The surface this nanobody covers on its target, an SCP2 domain-containing protein, is a stretch of β-strands rich in aromatic side chains, bordered by loops and a helix that carry charged ones. Nothing here comes from measurement: every structure and every outcome is a computed prediction.

The target sequence is: MPREDLRAALERALAATDADERLGPRVGAAGLRARFEFTDCDLVLNVAAGDGEHNLSWWFGDDPAWRPRLRLEMDSGTANRYLQGRESLAIAIARGRVRVRGESRAALAFLPAARLISGHYRRVVDSDFPALAQGV

The starting nanobody, numbered sequentially rather than by an antibody scheme, is: QVKLEESGGGLVQAGRSLRLSCAASEHIFNFFLMGWFRQAPGKERESVAVIETGGGSTSYADSVKGRFTISRDNAKKTLYLQMNSLKPEDTAVYYCAAKLLGSSEYASWGQGTQVTVSS

Structure prediction before any mutation:
């Protein structure tokens, strides 16, 4: 998948989620502290719960000093399909397409938060990223 | 327009200490994260220490844990890095950087201060 399209779609989905008056506080309350490594396109995304003024904070790039409670590795195609609701995370893990490391509590918090983010992600790719909308 | 300015670098012998300072043009509680990064010749820039401004939590890269301490003085708008037990592999240009909650990157960077550790 094109690295710059995935980065842009993720950024817009996270920003839309942060600004969402109904869903944003629910995602913020999940207490995310996660790193996503998209192995085929050398993209790293860090996501943390915000401080109350914002529901989320995110930044791209490797940050060894910042310690996530949850790390996920996957290729960009798997990430795109999952966020659009086209891939089961459980099956992707069982098939080796997603590697998950970290605390069990953090993993449990991630699943419902990811579903809330997915709605914004799907809308963004359907509107502005046709390659991602139709991607593998 | 946040401006960050590092100081305190220099040439030191291995085993000695340095303290770096980073002066910010704004109150540091305006940021979500502040951190120290370093870039050695021929290597990519890496974070070495970060502080979460809301709760004051600190964390460190494994290569400096136990030797480096990040701290802040909110009244002086200053971030510090205390570097003890310096090793030649700590030789790098050190940068401070700040991340706002609403940005997707560390968006403010200083110009850097050189730290050189001789054997």
């Amino acid at each position: 998948m094109p690295r710059e399209d995935l980065r842009a779609a993720l950024e817009r989905a996270l920003a839309a989620t942060d600004a969402d008056e109904r869903l944003g506080p629910r995602v913020g309350a999940a207490g995310l502290r996660a790193r996503f490594e998209f192995t085929d396109c050398d993209l790293v995304l860090n996501v943390a719960a915000g401080d109350g003024e914002h529901n989320l904070s995110w930044w791209f790039g490797d940050d060894p000093a910042w310690r996530p409670r949850l790390r996920l590795e996957m290729d960009s195609g798997t990430a795109n399909r999952y966020l659009q609701g086209r891939e089961s995370l459980a099956i992707a893990i069982a098939r080796g397409r997603v590697r998950v490391r970290g605390e069990s509590r953090a993993a449990l918090a991630f699943l419902p938060a990811a579903r809330l983010i997915s709605g914004h992600y799907r809308r963004v790719v359907d509107s502005d990223f046709p390659a991602l909308a139709q991607g593998v | 327009q946040v401006k960050l300015e590092e100081s305190g670098g220099g040439l030191v012998q291995a085993g000695r200490s340095l303290r770096l300072s980073c002066a910010a043009s704004e109150h540091i509680f305006n940021f979500f994260l502040m951190g120290w990064f370093r870039q050695a010749p021929g290597k990519e820039r890496e974070s070495v220490a970060v502080i979460e401004t809301g709760g004051g939590s600190t964390s460190y890269a494994d290569s400096v844990k136990g030797r480096f301490t990040i701290s802040r003085d909110n009244a002086k708008k200053t971030l510090y890095l205390q570097m003890n037990s310096l090793k030649p592999e700590d030789t790098a240009v050190y940068y401070c950087a700040a991340k706002l909650l609403g940005s997707s990157e560390y968006a403010s960077w200083g110009q850097g201060t050189q730290v050189t550790v001789s054997s």

In the starting model, the binder's CDR3 lies along target residues S57 to F60 and reaches R7 and E11 on the helix. CDR1 rests on the strands, while CDR2 and nearby framework residues meet the target loop from D63 to R67. Each trial mutates the current lead, which at first is this starting design.

What is the verdict on V50A? Strongly detrimental, by prediction. The binder's V50, in CDR2, sits against target A65 and W66, and with alanine the model finds no reliable way to place the binder. Removing two methyl groups probably leaves a gap against this loop.

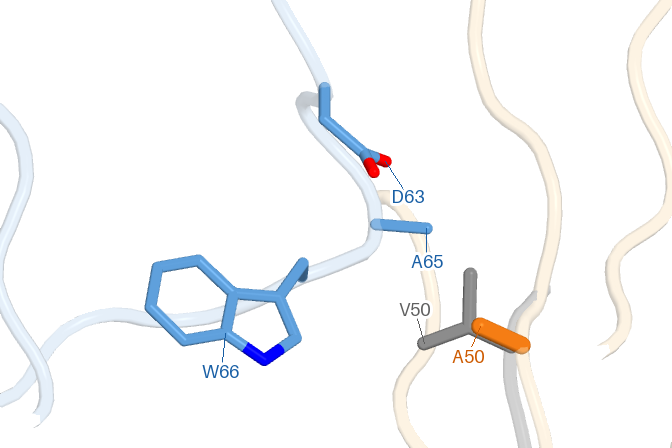
V50A overlaid on the earlier pose, with the old side chain in gray, the new one in orange, and target D63, A65 and W66 in blue. The close-ups each come from a single predicted structure, whose polar contacts are dashed; the description keeps to bonds found in a majority of the models.

Does K99L/S104N leave the binder holding the target better or worse than the current lead? Far worse, the model predicts. In CDR3, K99 hydrogen-bonds to target S57 and the W58 backbone while lying against W59. The binder's S104 hydrogen-bonds to target E11 and pairs backbone to backbone with F60. The variant has no dependable pose. Leucine cannot make lysine's side-chain bonds, and asparagine is bulkier than serine, but this trial cannot divide the blame.

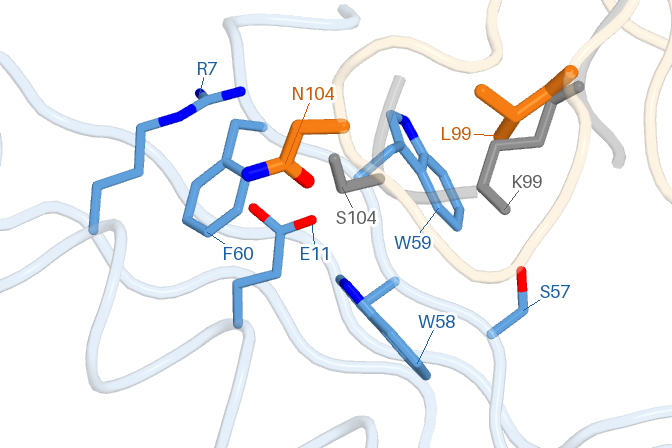
K99L/S104N overlaid on the earlier pose, near target E11 and S57 to F60.

What impact does K99W have on binding strength? Predicted strength falls sharply. Tryptophan might seem a natural partner for target W59, yet no convincing complex emerges. The site appears to need what lysine offers, a slender chain with a hydrogen-bonding tip.

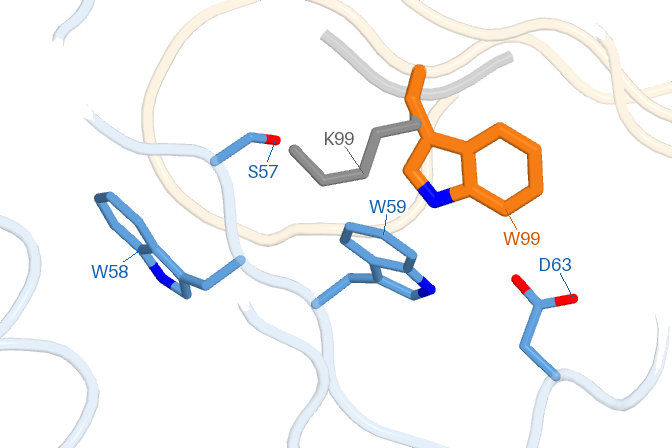
K99W overlaid on the earlier pose, beside target S57, W58, W59 and D63.

What does E105L do to affinity for the target? It greatly lowers the expected affinity. The binder's E105, in CDR3, forms a salt bridge with target R7, which leucine cannot do, and the variant's placement is uncertain. The lost charge pairing is a plausible cause. The starting design remains the current lead.

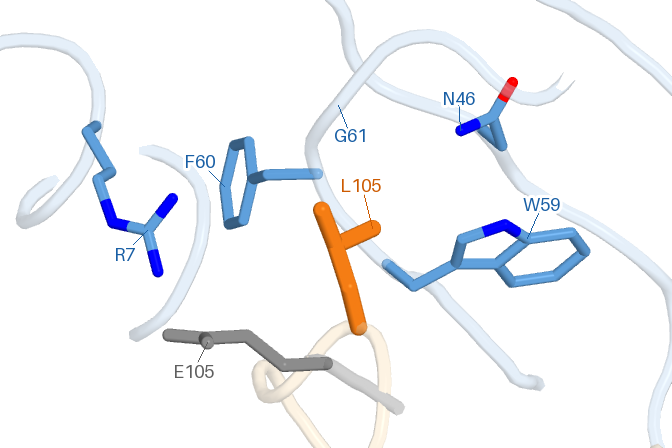
E105L overlaid on the earlier pose, near target R7, W59 and F60.

And the verdict on F29S/G102Q? Strongly beneficial in the prediction, so this variant becomes the current lead. In CDR3, G102 only grazes target H54, whereas glutamine rests against it and hydrogen-bonds to both H54 and D18. The binder's L101 also gains a backbone bond to target S57, though some packing on target W59 and W66 is lost. Position 29, in CDR1, makes no lasting contact before or after. Glutamine's reach is the visible explanation, but neither mutation is tested alone.

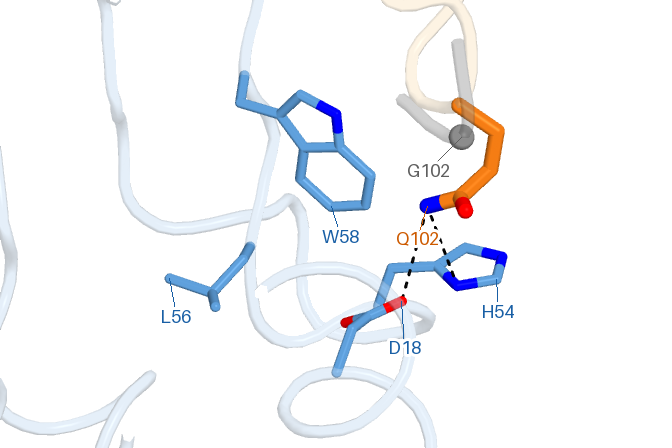
G102Q with target D18, H54, L56 and W58.

Does L101F/Y106G fare better or worse than the current lead? Worse, as computed. In CDR3, phenylalanine keeps leucine's contacts with target H54 and S57 and adds G50 and D51. Glycine, however, gives up Y106's packing against target W59 and D63 and its hydrogen bond to D63. The binder shifts, and its framework S47 loses its bonds to target D63 and A65. Losing the tyrosine may outweigh the added packing, although the effects are entangled.

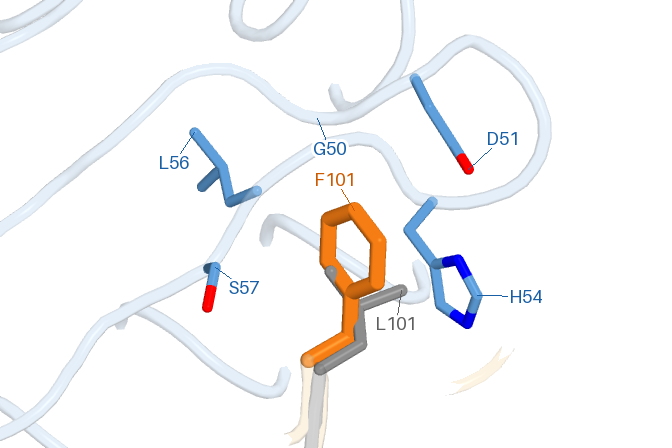
L101F among target G50, D51, H54 and S57.

How does L101H/S104M affect binding strength? Modelled strength decreases greatly. Histidine adds a hydrogen bond to target D51. Methionine keeps the backbone pairing with target F60 but merely leans on E11, where serine makes a hydrogen bond. A greasy side chain beside a carboxylate is a likely cost, though the histidine may contribute too.

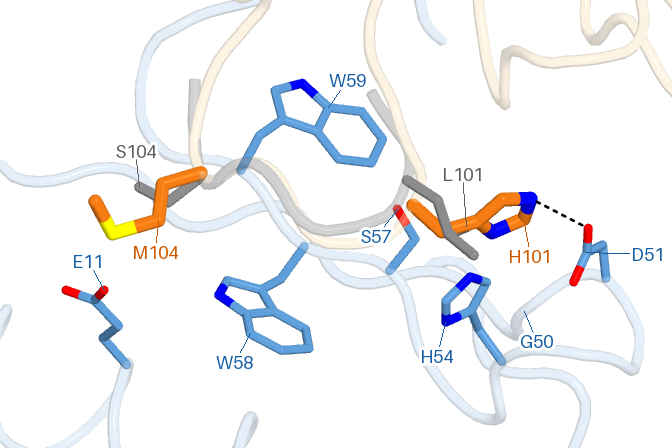
L101H/S104M with target E11, D51, H54 and S57.

What happens to affinity with S103L? Predicted affinity drops. Serine and leucine alike only brush target W58 from this CDR3 position, so the larger side chain gains nothing. Meanwhile the binder's Q102 stops packing against target H54, and its Y106 against target D63, which suggests that leucine disturbs how the loop sits.

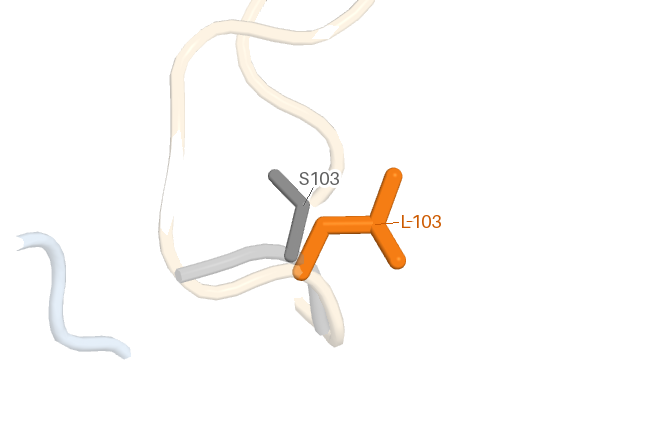
S103L, with no target residue near enough to be drawn.

What is the verdict on Y106F? Highly detrimental, according to the model. Phenylalanine keeps the ring that lies on target W59 but lacks the hydroxyl suited to bonding with D63. No trustworthy pose results, hinting that this small polar group matters a great deal.

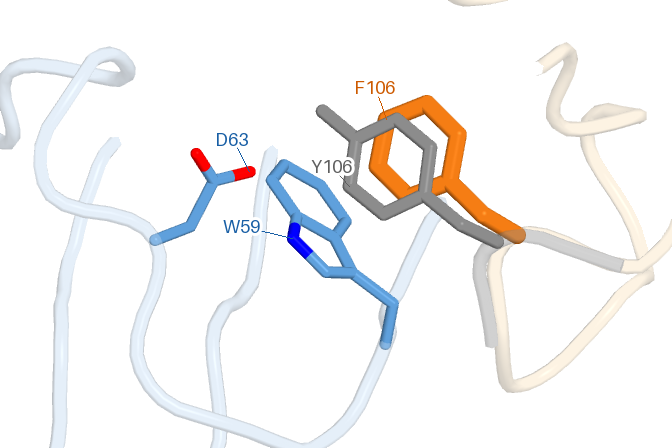
Y106F beside target W59 and D63.

Does S104V bind better or worse than the current lead? Much worse, by prediction. Valine preserves the backbone pairing with target F60 but replaces the hydrogen bond to E11 with simple contact. The binder's K99 also loses its bond to the target's W58 backbone, and E105 its salt bridge to target R7. A branched, nonpolar side chain seems both to mismatch E11 and to unsettle its neighbours.

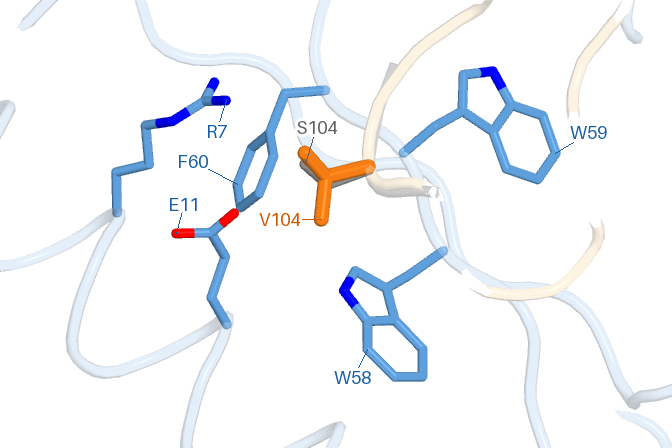
S104V with target R7, E11, W58 and F60.

What is the impact of F32S on binding strength? Computed strength decreases steeply. The binder's F32, in CDR1, covers target A48 and S57, and with serine the model cannot settle on a complex. Such small target side chains probably leave a shallow space that a ring fills and serine cannot.

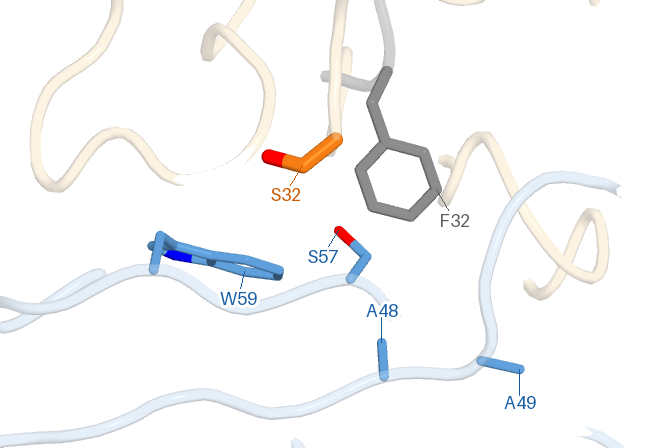
F32S near target A48, A49, S57 and W59.

What, then, does F32I do to affinity? It lowers predicted affinity by a wide margin, again without a reliable pose. Isoleucine is hydrophobic, so greasiness alone appears insufficient over target A48 and S57. Taken together, the two replacements point to the reach and flat shape of phenylalanine.

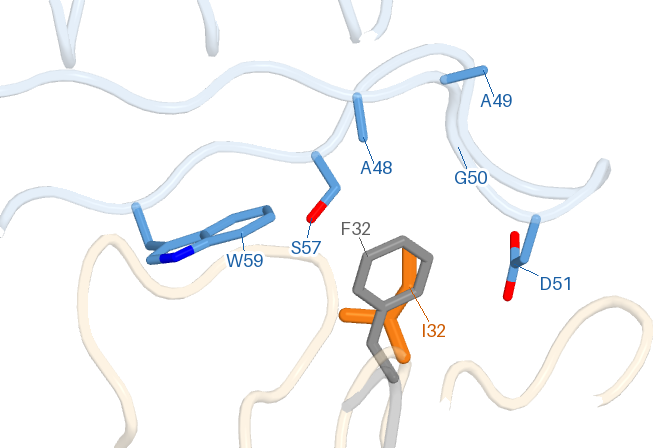
F32I near target A48, G50, S57 and W59.

What verdict does A107S receive? Beneficial, as modelled, and the mutation joins F29S/G102Q in the current lead. Neither alanine nor serine at this CDR3 position touches the target consistently, so the contacts do not explain the gain.

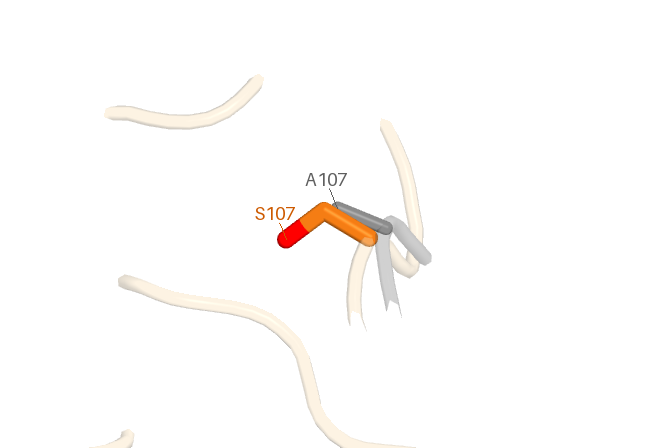
A107S, with no target residue close enough to appear.

With A107S in place, does Y106F leave the binder with a stronger or a weaker hold on the target? Far weaker, the prediction says. This time the contacts can be read: phenylalanine still lies on target W59, but neither touches nor hydrogen-bonds to D63. The same result on two backgrounds supports the inference that the hydroxyl ties CDR3 to this target loop.

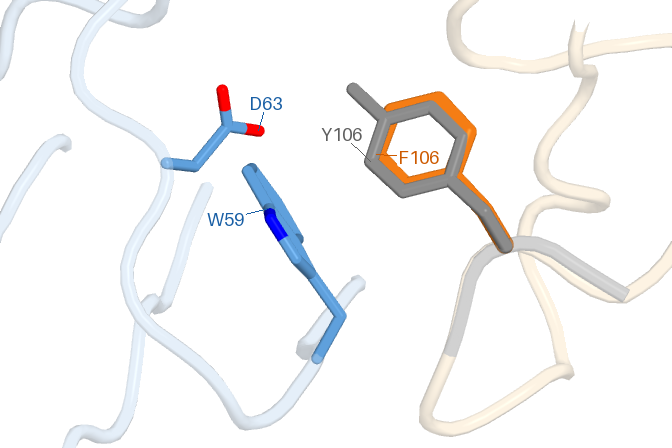
Y106F with target W59 and D63.

How does L101V change binding strength? Predicted strength increases, and the current lead takes on the valine. Like leucine, it nestles against target D51 and H54 and bonds through its backbone to S57. Elsewhere, the binder's F32 gains contact with target G50. A shorter side chain may let CDR1 settle closer, and β-branching may favor an extended backbone here.

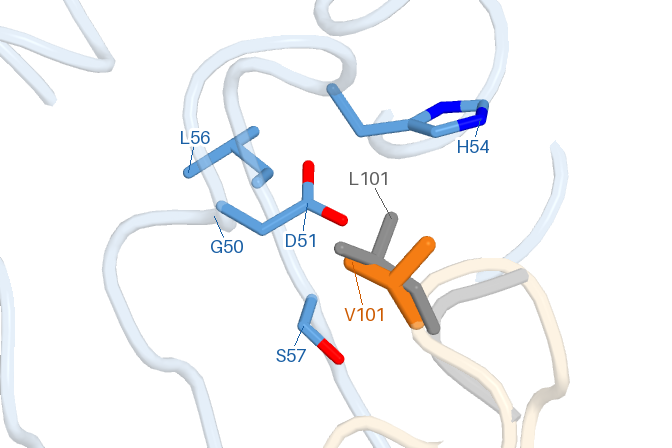
L101V among target G50, D51, H54 and S57.

What does S104Y do to affinity? It lowers the computed affinity. Tyrosine retains the backbone pairing with target F60 and finds new packing on W58, but the bond to E11 disappears, and the binder's Y106 no longer packs against target D63. The new contact may explain why the penalty is milder than with valine. Even so, a hydroxyl on a long ring seems no substitute for serine's.

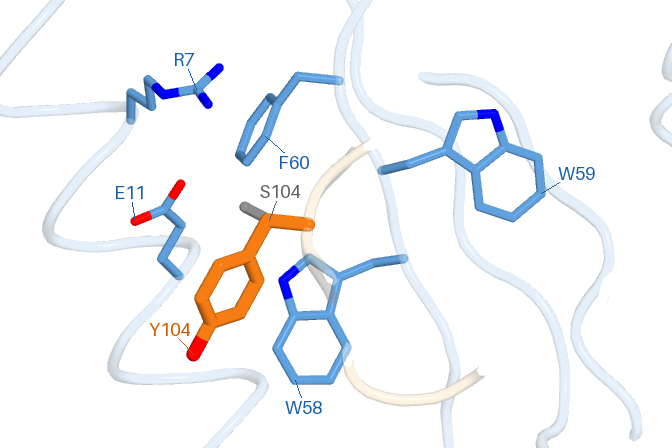
S104Y with target E11, W58, W59 and F60.

What is the verdict on E52W/S59V? Severely detrimental in the model. In CDR2, E52 forms a salt bridge with target R33, and S59 hydrogen-bonds to the backbone of target A65. Neither replacement offers the same chemistry, and the variant cannot be placed with confidence. Either loss, or the bulk of tryptophan, could be responsible.

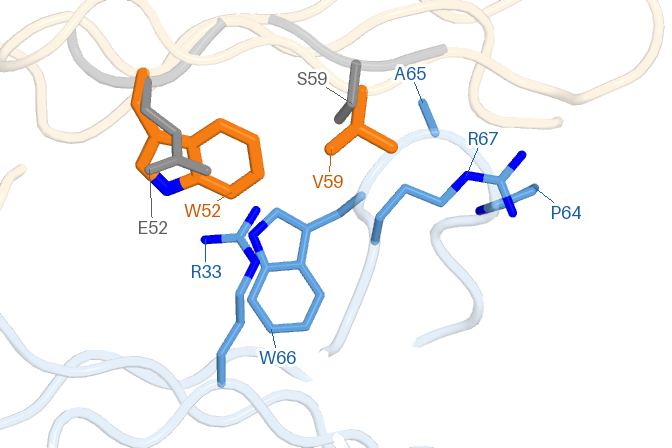
E52W/S59V overlaid on the earlier pose, near target R33 and P64 to R67.

The best design overall carries F29S/L101V/G102Q/A107S. It has a confidently modelled interface and is predicted to bind far better than the start.

Its sequence is: QVKLEESGGGLVQAGRSLRLSCAASEHISNFFLMGWFRQAPGKERESVAVIETGGGSTSYADSVKGRFTISRDNAKKTLYLQMNSLKPEDTAVYYCAAKLVQSSEYSSWGQGTQVTVSS

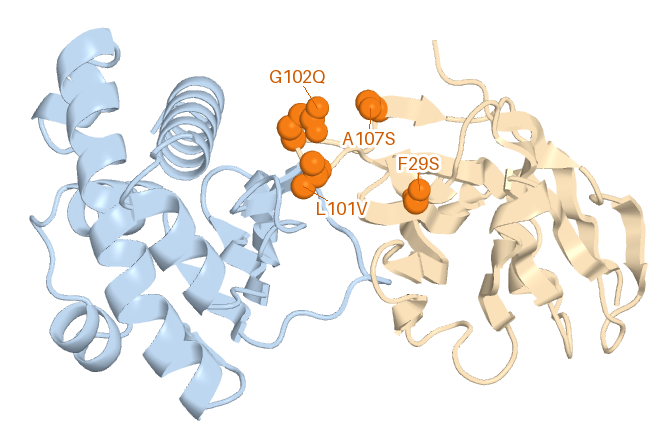
The whole final complex, with the target in pale blue, the binder in pale orange and the mutated side chains as orange spheres.

For this target, the predictions favor a CDR3 that follows the strand from S57 to F60 with precisely placed polar groups. On the binder, that means lysine at 99 for target S57, W58 and W59, a small serine at 104 for target E11, and tyrosine at 106, with its ring on target W59 and its hydroxyl toward D63. Compact valine is preferred to leucine at 101. Glutamine at 102, favored together with serine at 29, still rests on target H54 in the final model, though its hydrogen bonds do not persist. Serine at 107 helps for reasons the contacts leave open.

Around that core, the predictions favor the binder's F32 over target A48, G50 and S57, and its V50 against target A65 and W66. They also favor keeping the binder's E52 and S59, tested only as a pair, and E105, even though its salt bridge is absent from the final model. Framework contacts with the target's D63 to R67 loop remain untested. What the predictions discourage is shrinking the binder's side chains at 32 or 50, adding bulk at 99, 103 or 104, and trading a well-placed hydrogen bond or charge for hydrophobic contact.